The surface of the transcriptional regulator MntR considered here posed a problem of mixed chemistry. Lysines and arginines, flexible and comfortable in water, lay among polar amides, prolines and a tyrosine, on a stretch built from both helices and loops. Any partner had to repay the cost of stripping water from these groups. The starting point was a helical minibinder of 68 residues.

Target sequence: MKEASNSPADETSGADARAEGFRQTRHNRRSELAEDYVELIAELIASRGEARQVEIAQRLGVAQPTVAKMLKRLAAEGLILQQPYRGIFLTEEGKSLAEMSRERHQVVESFLLALGISAETAQVDSEGIEHHVSQETLDAFREFLRKNS

Starting binder sequence: PPEYYRRYARALYEILGVEDFGDLRRWLRFQLDMSDEEIDDFLRDEDAFSAFFRELIDEDDEDFFRRR

All structures here were modeled, so every effect on binding is a prediction rather than a measurement. Each candidate was made from the best design up to that point, called the reference, and compared with it. Changed residues always belong to the binder.

## Candidate 1: position 33

The first change was Asp33 to Gly, in the loop after helix 2. The aspartate had rested against the target's Arg52 and formed a salt bridge with it. The candidate was expected to bind about as well as the reference, which stayed in place. Gly33 only grazed the arginine. The ion pair apparently contributed little, as often happens when both charges can be satisfied by water instead.

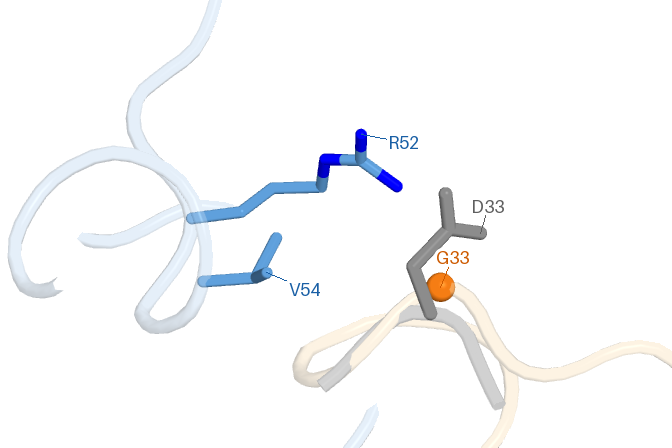
Asp33 to Gly beside the target's Arg52 and Val54, with the old side chain in gray, the new in orange and target residues in blue. These views use one predicted model apiece and draw its polar contacts as dashes; some don't hold up in repeat predictions, and the text doesn't count them.

## Candidate 2: position 15

In helix 1, Ile15, which lay against the target's Lys72, was changed to Glu. The result was expected to be a weaker binder and was set aside. No reliable bound arrangement emerged. Although glutamate seems a natural partner for lysine, much of a lysine side chain is hydrocarbon, and the isoleucine had probably made use of that nonpolar stem.

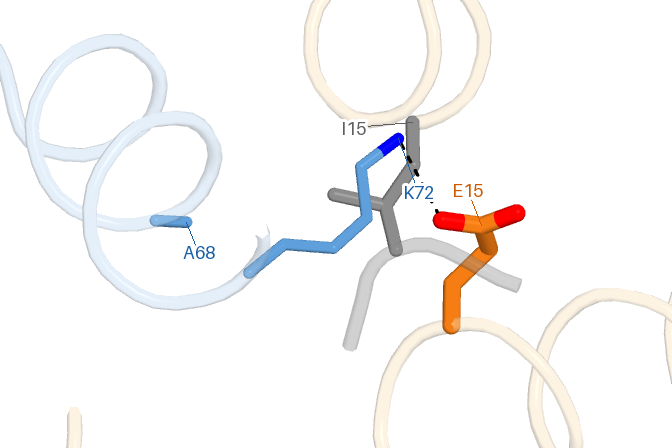
Ile15 to Glu, with the target's Ala68 and Lys72.

## Candidate 3: position 66

Arg66 to Trp altered the binder's C-terminal tail, where the arginine had only brushed the target's Val62. Predicted binding was essentially unchanged, and the arginine was retained. The tryptophan found no lasting partner, suggesting that a large ring offers little without a surface to settle on.

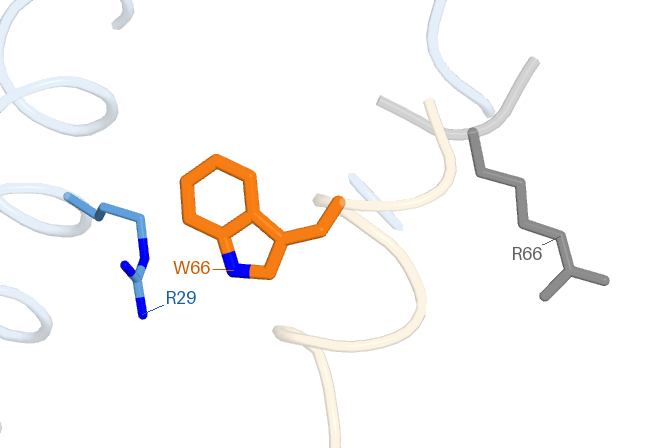
Arg66 to Trp near the target's Arg29, with the old binder laid onto the new pose.

## Candidate 4: position 31

Gln31 to Met changed a residue of helix 2. The glutamine side chain had hydrogen-bonded to the backbone of the target's Gln53, Gln83, Pro84 and Arg86, while its own backbone paired with that of the target's Val54. A much weaker binder was expected, and the change was dropped. The model could no longer place the binder with confidence. Methionine is similar in length but lacks the amide that donates and accepts hydrogen bonds, so it would probably have left the target's backbone groups covered and unsatisfied.

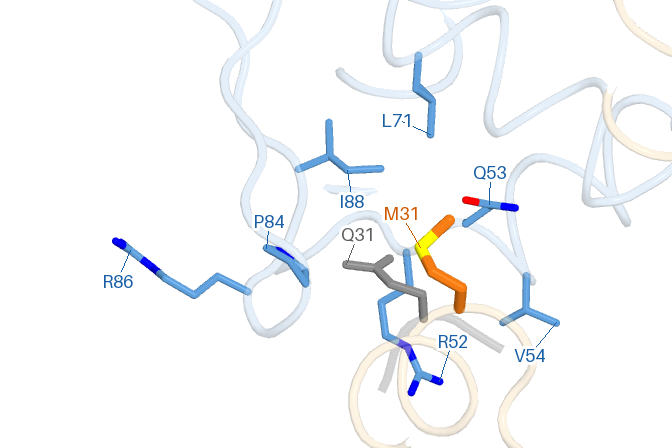
Gln31 to Met, laid onto the earlier design's pose, among target residues including Gln53, Val54, Pro84 and Arg86.

## Candidate 5: position 65

Phe65, a tail residue in glancing contact with the target's Leu33, was changed to Ala. This candidate was expected to be neither a stronger nor a weaker binder, and the reference stood. The alanine made no persistent contact. The ring had presumably covered too little of the target to be missed.

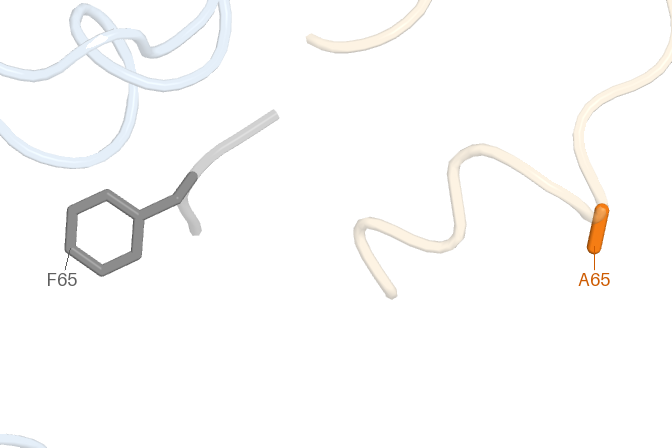
Phe65 to Ala, with the old binder laid onto the new pose and no target residue near enough to draw.

## Candidate 6: positions 4, 21 and 55

Three changes came together: Tyr4 to Glu in helix 1, Phe21 to Leu in helix 2 and Glu55 to Gly in helix 4. Only Glu55 had engaged the target steadily, leaning on its Pro65 and offering a backbone hydrogen bond to its Lys69. The combination was expected to be a stronger binder, and it became the reference with all three changes.

Gly55 kept the backbone bond but gave up the proline contact, while Glu4 and Leu21 remained without steady partners. Elsewhere, the binder's Asp23 gained a backbone hydrogen bond to the target's Tyr85, and its Leu32 and Phe65 reached the target's Val54 and Arg30, respectively. The binder may have seated itself a little differently, but no single change could be credited.

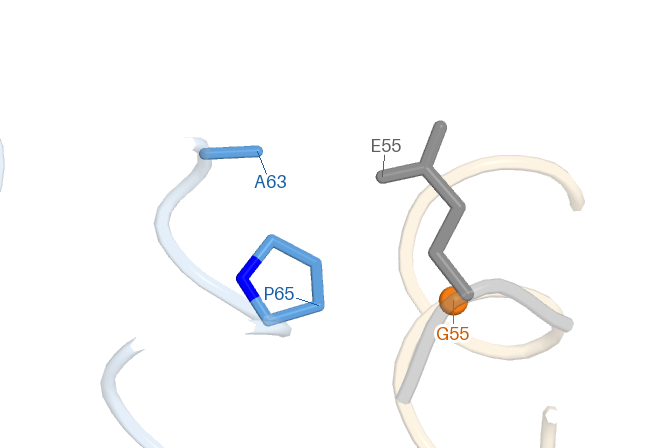
Glu55 to Gly, with the target's Ala63 and Pro65.

## Candidate 7: position 30

Phe30 to Trp enlarged an aromatic side chain in helix 2. The phenylalanine had nestled against the target's Arg52, Tyr85, Arg86 and Gly87, with a backbone hydrogen bond to that same Arg52. The candidate was expected to be a much weaker binder and went no further.

Tryptophan kept most of these contacts and added a hydrogen bond to the backbone of the target's Arg86, but it lost the target's Gly87 and the whole binder shifted. Despite some new contacts elsewhere, the binder's Gln31 lost its bond to the target's Pro84, and the binder's Asp23 its backbone bond to the target's Tyr85. The larger ring probably fitted only by disturbing its neighbors.

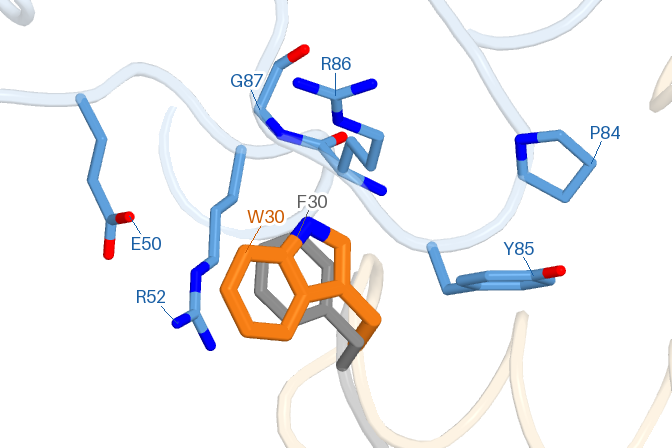
Phe30 to Trp, with target residues including Arg52, Tyr85, Arg86 and Gly87.

## Candidate 8: positions 23, 31 and 64

This candidate combined Asp23 to Val and Gln31 to Met in helix 2 with Phe64 to Asp in the tail. Asp23 had touched and hydrogen-bonded to the target's Tyr85, Gln31 had bonded to the backbone of the target's Gln53, Val54, Pro84 and Arg86, and Phe64 had no regular partner. A far weaker binder was expected, so none of the changes was kept. Its position on the target was uncertain. Since Gln31 to Met had been very damaging alone, it could account for the result, leaving the other two changes unjudged.

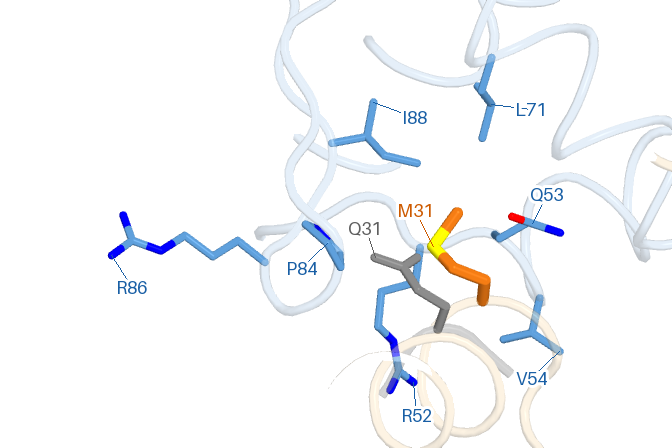
Gln31 to Met, laid onto the earlier design's pose, with target residues including Gln53, Pro84 and Arg86.

## Candidate 9: position 62

Glu62 to Lys reversed a charge in the tail, where the glutamate had formed a salt bridge with the target's Arg73. The reversal was expected to give a weaker binder and was discarded. Lys62 had no stable contact, although the binder's Asp63 now met the target's Thr66. The likely cost was trading an attraction for a positive charge near a basic surface.

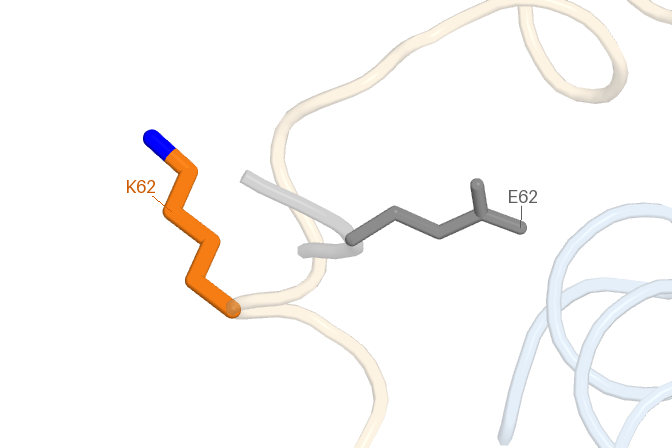
Glu62 to Lys, with the old binder laid onto the new pose and no target residue within drawing range.

## Candidate 10: positions 32, 52 and 56

Leu32 to Ala in helix 2 accompanied Phe52 to Ser and Leu56 to Val in helix 4. Leu32 had lain against the target's Val54 and Gln64, and the other two against its Pro65. The expectation was a much weaker binder, and the reference was kept. No well-defined complex was obtained. Shrinking all three side chains probably removed nonpolar surface needed at the interface or within the fold, though their separate shares were unknown.

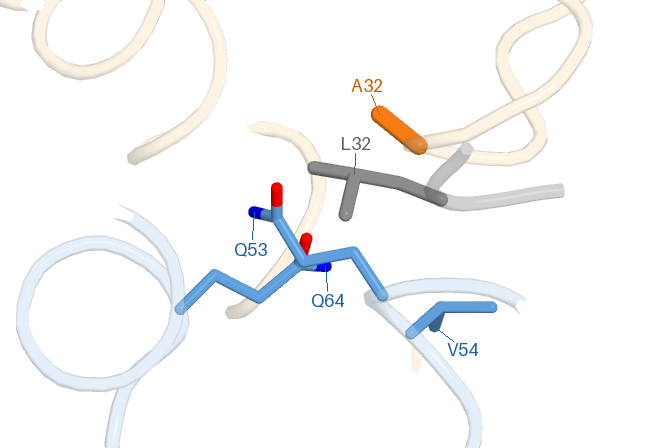
Leu32 to Ala, with the target's Gln53, Val54 and Gln64.

## Candidate 11: position 14

Glu14 to Lys changed a helix 1 residue whose backbone had hydrogen-bonded to the target's Lys72. This candidate was expected to be a weaker binder and was not adopted. That bond survived, but the backbone bond from the binder's Asp23 to the target's Tyr85 disappeared. Repulsion between the neighboring lysines was a plausible cause, since a side chain's charge can matter even when only the backbone makes contact.

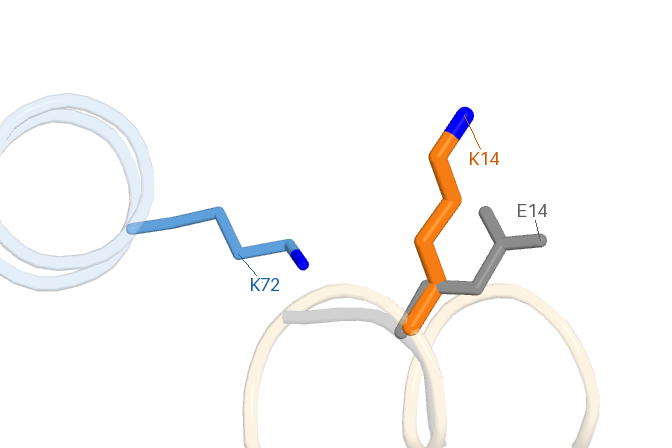
Glu14 to Lys beside the target's Lys72.

## Candidate 12: position 23

Asp23 to Gln put a longer, neutral side chain into helix 2. The aspartate had rested on the target's Tyr85 and hydrogen-bonded to it through both side chain and backbone. The new design was expected to be a stronger binder and took over as the reference.

Gln23 retained only the backbone bond. In the tail, Arg66 gained a salt bridge and close contact with the target's Asp36, while Phe65 left the target's Arg30. The local contacts did not explain the gain, although a neutral amide may be cheaper than a carboxylate to withdraw partly from water.

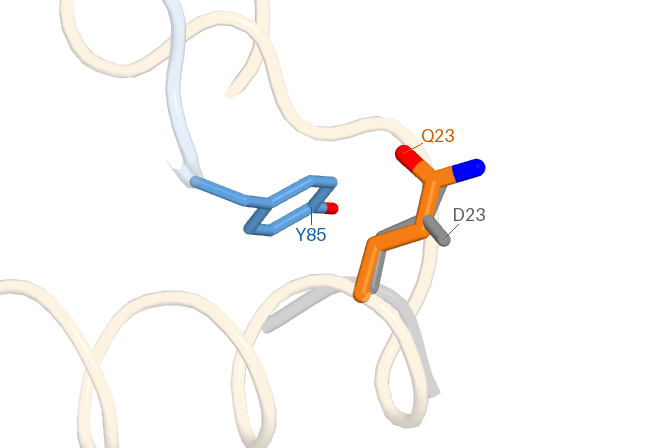
Asp23 to Gln beside the target's Tyr85.

## Candidate 13: positions 30, 32 and 55

Phe30 to Arg and Leu32 to Gly in helix 2 were joined by Gly55 to Asp in helix 4. Phe30 had sat against the target's Arg52 and its Tyr85 to Gly87 loop, Leu32 had touched its Gln53, Val54 and Gln64, and the backbone of Gly55 had bonded to its Lys69. Together they were expected to make a far weaker binder, and all were rejected. The binder had no dependable placement. Arginine among the target's arginines and the loss of the leucine side chain were both plausible causes, but they could not be separated from each other or from the third change.

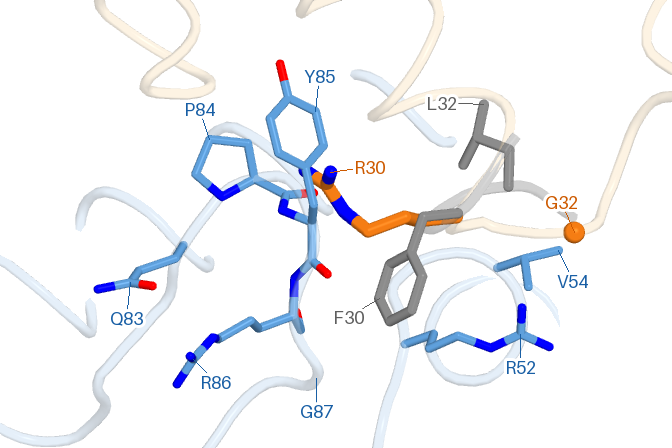
Phe30 to Arg and Leu32 to Gly, laid onto the earlier design's pose, with target residues including Arg52, Val54, Tyr85 and Arg86.

## Candidate 14: position 53

Phe53 in helix 4, which had no steady contact with the target, was changed to Met. A stronger binder was expected, and this became the reference. Met53 did not engage the target either. The binder's Asp61 lost a salt bridge to the target's Arg30, and the binder's Arg66 loosened against the target's Asp36. These contacts offered no explanation, though flexible methionine may have improved the binder's internal packing.

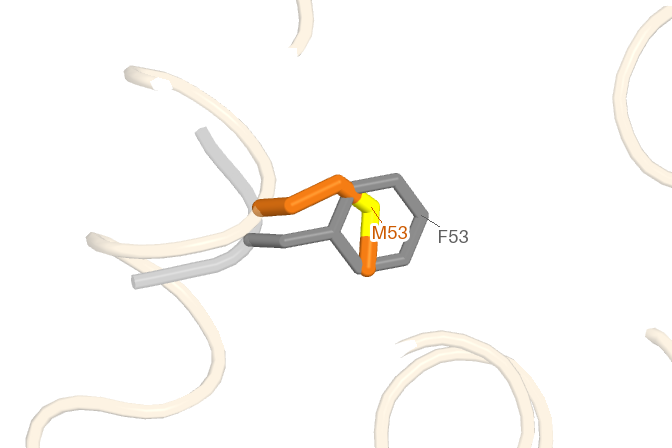
Phe53 to Met, with no target residue close enough to be shown.

## Candidate 15: position 15

Ile15 to Tyr changed the helix 1 residue that now lay against the target's Ala68, Lys69 and Lys72. The candidate was expected to be a weaker binder, so isoleucine stayed. Tyr15 reached both lysines but not the alanine. The binder's Glu14 touched the target's Lys72 without its former backbone hydrogen bond, and the binder's Phe64 picked up the target's Leu33. Taken with the glutamate result, this suggested a spot suited to a compact aliphatic side chain.

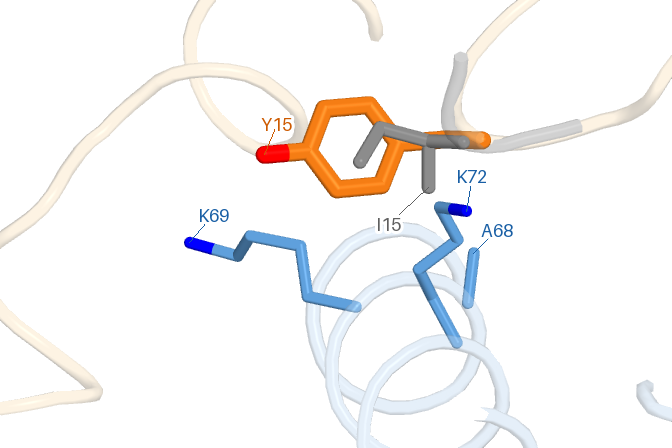
Ile15 to Tyr, with the target's Ala68, Lys69 and Lys72.

## Candidate 16: position 27

Trp27 to Met replaced a helix 2 ring that had pressed against the target's Gln53 and Pro84. The change was expected to yield a much weaker binder and was not kept. The modeled complex became unreliable. A slender, flexible methionine probably could not supply the broad, flat face that an indole presents to a proline.

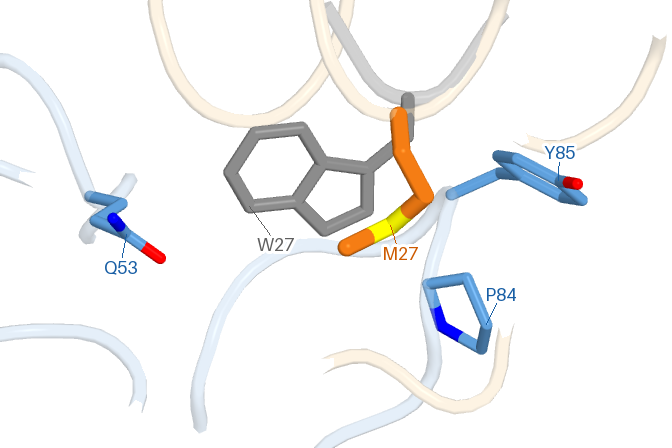
Trp27 to Met, laid onto the earlier design's pose, with the target's Gln53, Pro84 and Tyr85.

## What the target favored

The best design overall was candidate 14, which was expected to be a much stronger binder than the starting design and had a confidently modeled interface. It carried Tyr4 to Glu, Phe21 to Leu, Asp23 to Gln, Phe53 to Met and Glu55 to Gly.

Final binder sequence: PPEEYRRYARALYEILGVEDLGQLRRWLRFQLDMSDEEIDDFLRDEDAFSAFMRGLIDEDDEDFFRRR

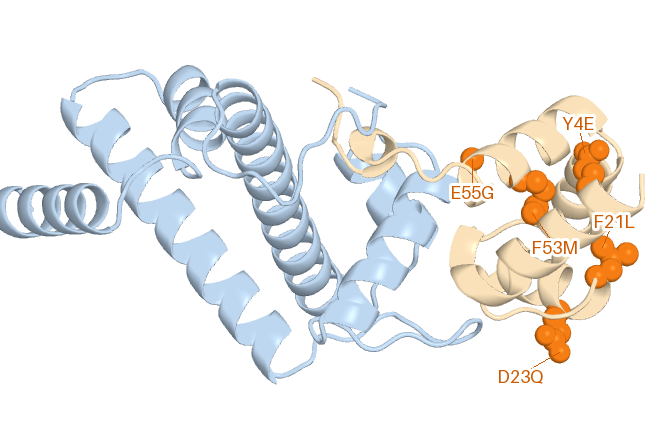
The whole final complex, with the target in pale blue, the binder in pale orange and side chains that differ from the start as orange spheres.

The predictions favored an interface centered on the binder's helix 2: a broad aromatic at 27 against the target's Pro84, a ring of phenylalanine's size at 30 between the target's Arg52 and Tyr85 loop, and a glutamine amide at 31 to satisfy the target's backbone. At binder position 23, glutamine was preferred to aspartate. Compact, nonpolar isoleucine suited position 15, against the target's Ala68 and lysine stems. The binder's Leu32, Phe52 and Leu56 appeared to matter as a group, covering the target's Val54, Gln64 and Pro65. Methionine at binder position 53 helped without steady target contact, while positions 33, 65 and 66 tolerated the substitutions tried on the starting design.

The predictions argued against lysine in place of the binder's Glu14 or Glu62, near the target's Lys72 and Arg73, against glutamate or tyrosine at 15, and against shrinking the nonpolar group together. Most clearly, they disfavored enlarging the binder's Phe30, giving up the ring of its Trp27 or removing the amide of its Gln31.